Fitting a nanobody to a rhodanese domain

How does a binder grip a surface made largely of loops, where small hydrophobic side chains sit among acidic groups and exposed backbone? It has to cover the greasy parts without leaving polar groups stranded from water. That was the problem posed by this site on a rhodanese domain-containing protein. Every structure and binding effect described here came from computation, with nothing measured.

The target sequence was: MPSPVSEVPAAPSDIALQHFSRRLTFETDCSDVHASQQAGEVDFVLVDVRGPLAYERGHVPGAINIPTRSLTAQSLAAYPKTTLFVVYCAGPHCNGANKAAVRLATLGYPVKEMIGGVMGWLDEGFRLTGLVERVADTAVSCDC

The starting nanobody was: EVQLVESGGGLVQAGGSLRLSCVASGIISEYRYMAWYRQPPGNERDWVATIISRNAKYADSVKGRFTVSRDNAKNTLYLQMNSLEPEDTATYYCWDGKDQIWGQGTLVTVSS

Predicted starting complex, target first:
Amino acid sequence: MPSPVSEVPAAPSDIALQHFSRRLTFETDCSDVHASQQAGEVDFVLVDVRGPLAYERGHVPGAINIPTRSLTAQSLAAYPKTTLFVVYCAGPHCNGANKAAVRLATLGYPVKEMIGGVMGWLDEGFRLTGLVERVADTAVSCDC
Amino acid sequence: EVQLVESGGGLVQAGGSLRLSCVASGIISEYRYMAWYRQPPGNERDWVATIISRNAKYADSVKGRFTVSRDNAKNTLYLQMNSLEPEDTATYYCWDGKDQIWGQGTLVTVSS
């Protein structure tokens, strides 16, 4: 009998290639963001889309805070349309980063999500900046 | 809140060079998005250059002639302008993306 994993067959490889290649155009991860920062090769604007209180308590180093509701044509007017935004929220259980990405794409900006958010950042063992530093073994408040 | 002060503007002949400085009133993270804009007389403010860390991007009209750089120890952003043309005449502004703060500007006049 097939295991629970193989009970539903995998997609044909050409379908899988299209699916997973497309995901790479929407997403980056905490390790890639961190590696980019360590190499001094940051060519994107990292955006924490959580509320200002959550941001002040602890955020990814180098991130700016623009809550999703504040992503408007007017508030972003000084950013060139070619600016790559990378958005994140608290973690994989929050769709705030997806909602923010929709807003940015609607405004015509290139955008990716940093998957894992603050939780993923801490799970990698990376440090936050702000009033309280957290490690991967502490609870992360979700304020999206 | 960071405050920004530009300097280094002046009158220069076409083909000449100038270096603009933008001094921040506080410590600037190397990851902070900083930019130069310019406003030609009677026109809107136009994007010139952007820098994050060591990664710089330029408007097509200045590519190859202008170089943006930063000195994090001095909290200073620079714009090196070479091969200046009369069309480069403008007030040049520094902009900080985090706090979305503009400097007061420095006038560059390029004579033909």

Residues are numbered sequentially along each chain, not by an antibody scheme. In the starting model, the binder's CDR1 loop laid Tyr31 and Tyr33 against the target, CDR2 ran along target residues Ala39 to Phe44, and CDR3 joined several framework aromatics around target Ala78, Tyr79 and Pro80. This nanobody was the first working design, meaning the best so far, on which each candidate was built and against which it was judged.

The first candidate, S53H with G97K, looked in the model like a far worse binder than the working design. Binder Ser53 in CDR2 had hydrogen-bonded to the backbone of target Gly40, and the backbone of Gly97 in CDR3 to target Tyr79. Larger side chains may have crowded these close approaches, but the candidate had no reliable pose in which to check.

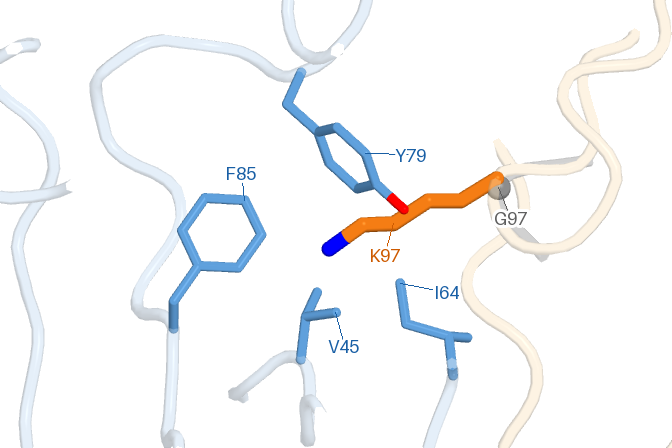
G97K is laid onto the earlier pose, with the old residue gray, the new one orange, and target Val45, Ile64, Tyr79 and Phe85 blue. Dashes in these pictures mark polar contacts in a single prediction; the text counts only contacts that most of the models share.

Given Y33W and K98I, the next candidate was expected to fall far short of the working design. Binder Tyr33 had rested on target Val45 and Tyr79, and Lys98 in CDR3 on target Ile64. A larger ring and a branched hydrocarbon might seem suited to such partners, yet no dependable complex emerged to show new contacts.

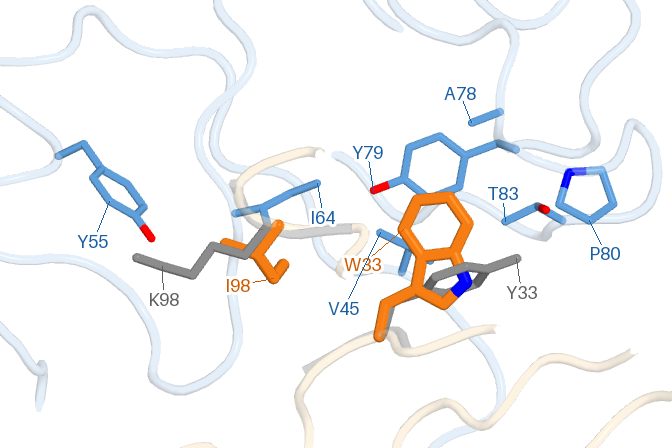
Y33W and K98I are laid onto the earlier pose near target Val45, Ile64, Tyr79 and Pro80.

Combining Y31W with Y33R led to a large loss of predicted affinity. Binder Tyr31 had lain against target Gln37, Val42, Pro61 and Gly62. The swaps enlarged that ring and put a charge where binder Tyr33 had met target Val45 and Tyr79. Either could have disturbed CDR1, and the new placement was uncertain.

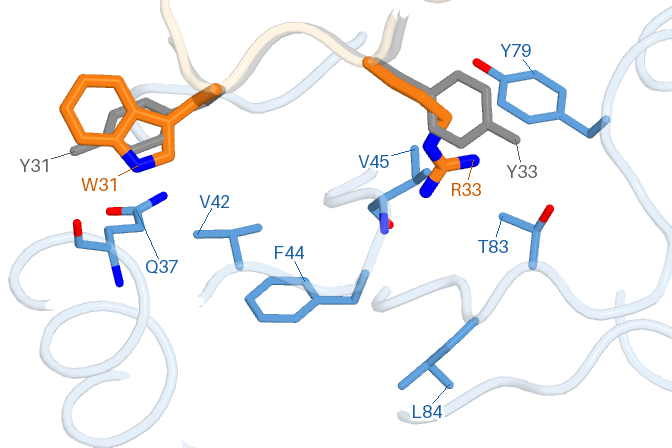
Y31W and Y33R are overlaid on the earlier pose beside target Gln37, Val42, Val45 and Tyr79.

The Y33R and T50S candidate probably bound far less strongly, according to the model, which could not place it with confidence. Binder Thr50 in CDR2 had only grazed target Pro80. Suspicion therefore fell on the recurring arginine, since burying a charge against target Val45 would be costly, though that swap was never tested alone.

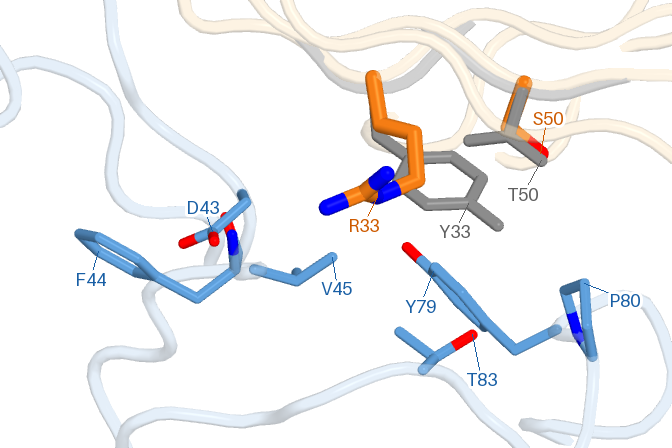
Y33R and T50S appear on the earlier pose with target Val45, Tyr79, Pro80 and Thr83.

When Y31N and Q100H were introduced, binding was predicted to weaken sharply. Asparagine lacked the broad ring that binder Tyr31 had spread over target Val42 and Pro61, whereas Gln100 in CDR3 had merely brushed target Ser75. The lost ring seemed the likelier cause, although the new contacts could not be trusted.

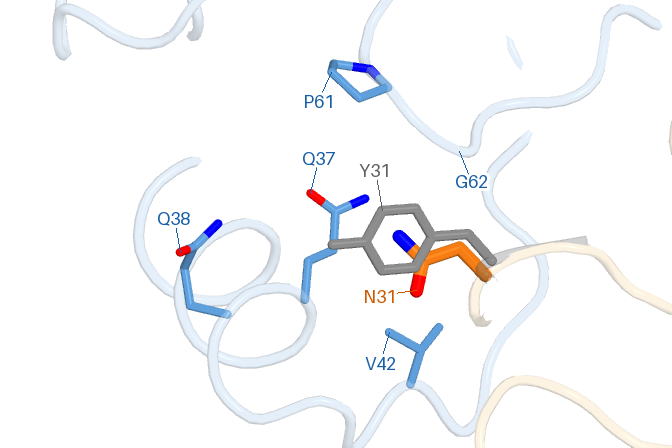
Y31N is shown among target Gln37, Gln38, Val42, Pro61 and Gly62.

The Y31H and G97E candidate looked like a much poorer binder in the prediction, and its position remained unsettled. Histidine offered target Val42 and Pro61 a smaller, more polar ring. Glutamate added bulk and charge where the binder's backbone had bonded to target Tyr79. Both charges had now appeared at position 97 in losing pairs, perhaps reflecting a need for glycine's small size or flexibility.

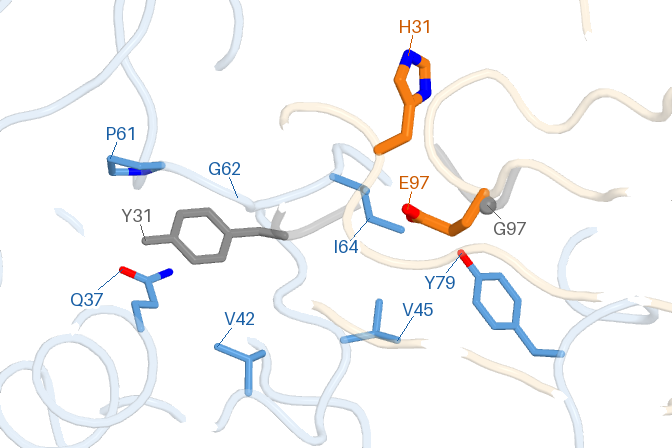
Y31H and G97E are laid onto the earlier pose near target Val42, Pro61, Ile64 and Tyr79.

With Y31F and Y33K, the candidate was expected to trail the working design badly. Phenylalanine kept the ring at binder position 31 and gave up only the hydroxyl, while lysine replaced the ring facing target Val45 with a flexible, charged chain. The lysine echoed the earlier arginines, but without a credible pose the missing hydroxyl could not be excused.

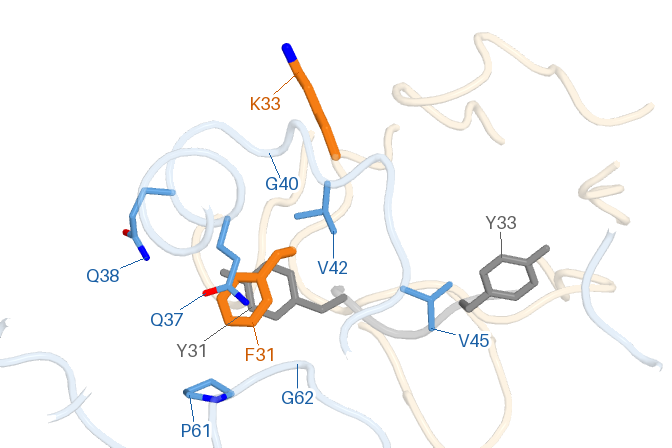
Y31F and Y33K are shown with target Gln37, Val42, Val45 and Pro61.

Pairing Y31G with N55Y brought a steep drop in predicted affinity. Glycine removed the side chain at binder position 31 altogether, and tyrosine added bulk in CDR2 where Asn55 had sat against target Val42 and Asp43. No well-defined complex resulted, so the two effects could not be traced.

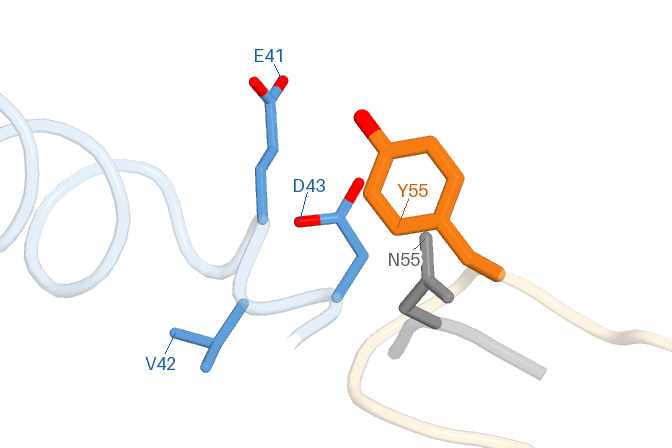
N55Y is shown beside target Glu41, Val42 and Asp43.

The Y31N and Q100Y candidate was computed to bind much less strongly, again with no reliable placement. A new ring at binder position 100, previously at the fringe near target Ser75, did not rescue the asparagine. Y31N had now fared poorly with two different partners, strengthening the inference that binder Tyr31 mattered.

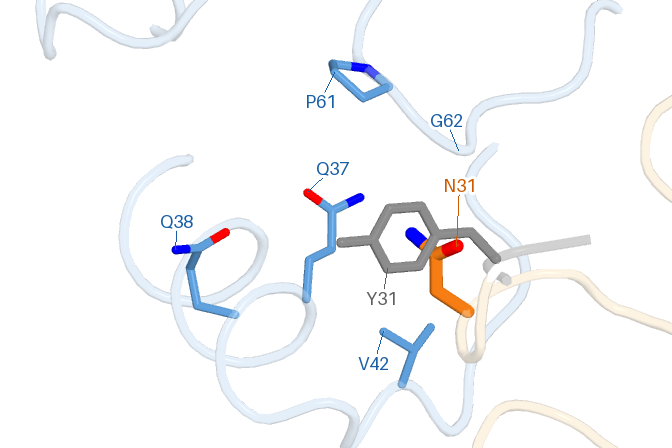
Y31N appears with target Gln37, Val42, Pro61 and Gly62.

Once I52T and K57Q entered CDR2, binding was predicted to weaken. Binder Ile52 had nestled against target Val42 and Phe44, while Lys57 had only skimmed target Asp43 and Thr82. Threonine is branched like isoleucine but shorter and polar, plausibly a poorer match for that hydrophobic pair. The resulting geometry was too uncertain to confirm this.

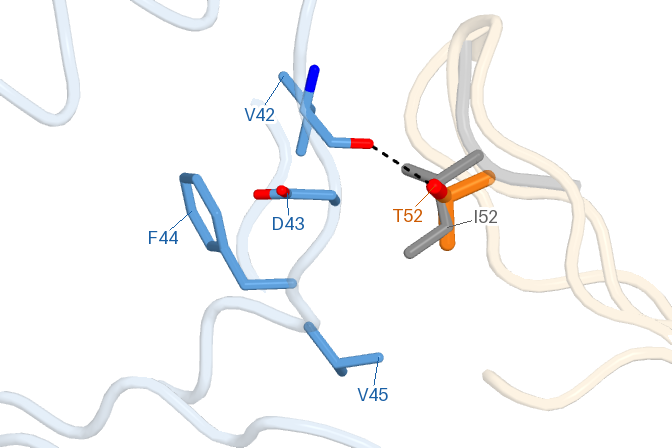
I52T is shown against target Val42, Asp43, Phe44 and Val45.

The I52Y and S53H candidate looked far worse than the working design as a modelled binder, and found no convincing pose. Adjacent rings replaced the isoleucine on target Val42 and Phe44 and the serine bonded to target Gly40, possibly more than this stretch could accommodate. None of the swaps so far was kept, and the starting nanobody remained the working design.

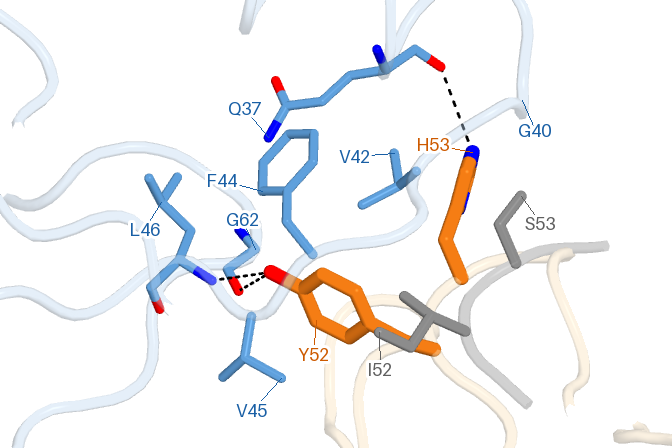
I52Y and S53H are shown near target Gly40, Val42, Phe44 and Val45.

Given Y33L and N55S, the candidate was expected to surpass the working design by a wide margin. Binder Leu33 kept contact with target Val45 but gave up Tyr79, and binder Ser55 kept target Asp43 but gave up Val42. The gains came elsewhere in CDR2: Thr50 settled onto target Pro80, Ile52 reached target Asp43, and Lys57 hydrogen-bonded to the backbone of target Thr82. Smaller, uncharged side chains may have let their neighbours seat more closely, though neither swap could claim sole credit. Both were carried forward.

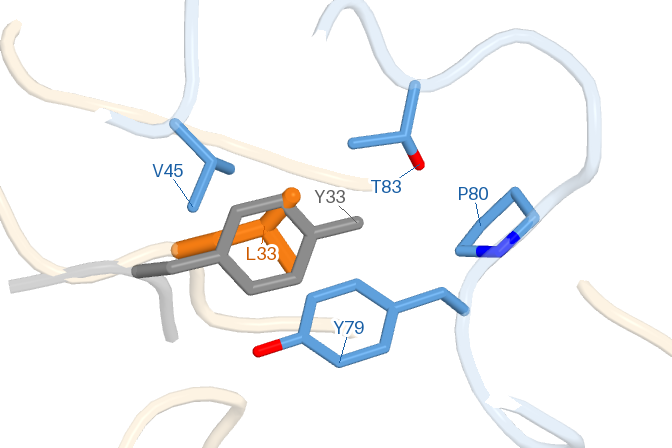
Y33L is shown with target Val45, Tyr79, Pro80 and Thr83.

Adding L33F and I52L gave a loss of predicted affinity. Binder Phe33 extended beyond target Val45 to Tyr79, Pro80 and Thr83, and binder Leu52 held target Val42 and Phe44 while trading Asp43 for Val45. However, binder Tyr31 lost target Val42, and binder Lys57 lost its hydrogen bond to target Thr82. Richer local contact apparently came at the expense of the wider fit, and both swaps were dropped.

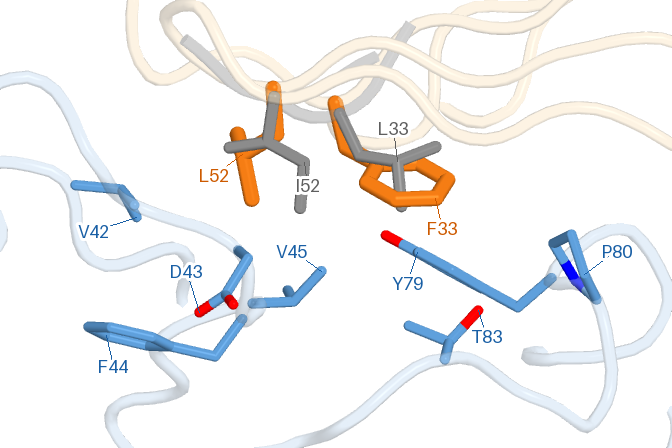
I52L and L33F are shown among target Val42, Phe44, Val45, Tyr79 and Pro80.

The T50F and Q100K candidate probably bound more strongly, by the model's estimate. Binder Phe50 presented a ring to target Pro80, a pairing that proline often favors, and binder Leu33 now also met target Tyr79, Pro80 and Thr83. In the working design, Gln100 had hydrogen-bonded to the backbone of target Ser75, whereas Lys100 only brushed target Ile66, Ser75 and Tyr79. Better hydrophobic packing may have outweighed that lost bond. Both swaps joined the working design.

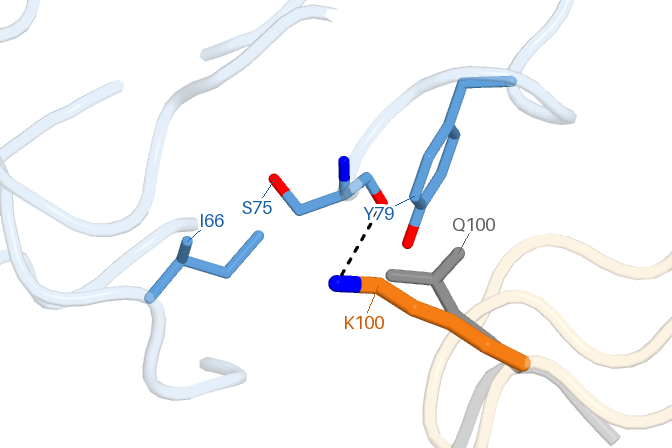
Q100K is shown near target Ile66, Ser75 and Tyr79.

When S29D and E30Q were introduced into CDR1, binding was predicted to improve. Binder position 29 made no lasting contact before or after, and Gln30 lightly touched target Gln37 and Gly40, where the glutamate had held nothing steadily. Binder Leu33 lost target Tyr79. These contacts did not explain the gain, although moving the negative charge along the loop might have helped near an acidic stretch of the target. Both swaps were kept.

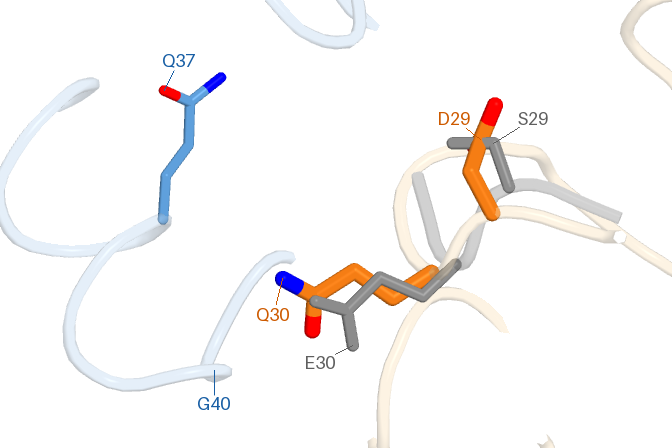
E30Q and S29D are shown with target Gln37 and Gly40.

That candidate was the best overall, carrying S29D, E30Q, Y33L, T50F, N55S and Q100K. It was predicted to bind far better than the starting nanobody, through a confidently modelled interface.

Its sequence was: EVQLVESGGGLVQAGGSLRLSCVASGIIDQYRLMAWYRQPPGNERDWVAFIISRSAKYADSVKGRFTVSRDNAKNTLYLQMNSLEPEDTATYYCWDGKDKIWGQGTLVTVSS

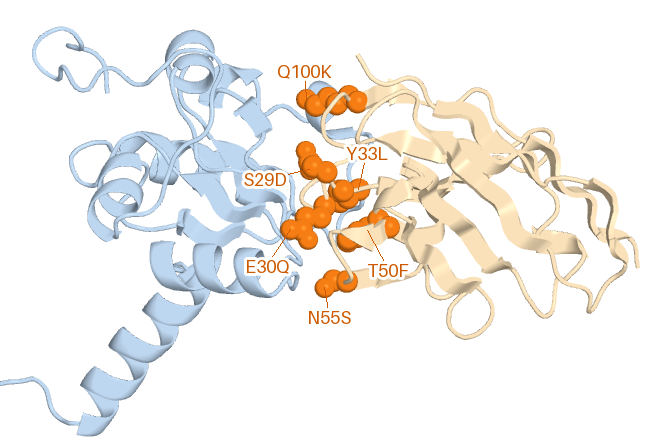
The whole final complex shows the target in pale blue and the binder in pale orange, with side chains that differ from the start as orange spheres.

What, then, did this target want? The predictions favored a binder with tyrosine at 31 against target Gln37, Val42 and Gly62, a medium-sized aliphatic leucine at 33 against target Val45, Pro80 and Thr83, and isoleucine at 52 along target Val42 to Phe44. They also favored phenylalanine at 50, sharing target Pro80 with binder Trp47. Binder Tyr37, Trp95 and Trp102 completed the aromatic cluster around target Ala78 and Tyr79, although these three and Trp47 were never varied.

Around that core, the predictions favored small binder residues: Ser53 bonding to the backbone of target Gly40, Ser55 beside target Asp43, and Gly97 offering its own backbone to target Tyr79. Binder Lys57 bonded to the backbone of target Thr82, while Lys98 and Lys100 lay against target Ile64 and Tyr79 respectively. The predictions argued against replacing binder Tyr31 or Ile52, putting a positive charge or a large ring at 33, and enlarging 53 or 97. Because the swaps came in pairs, each preference remained an inference, but together they favored side chains sized to let the whole interface settle.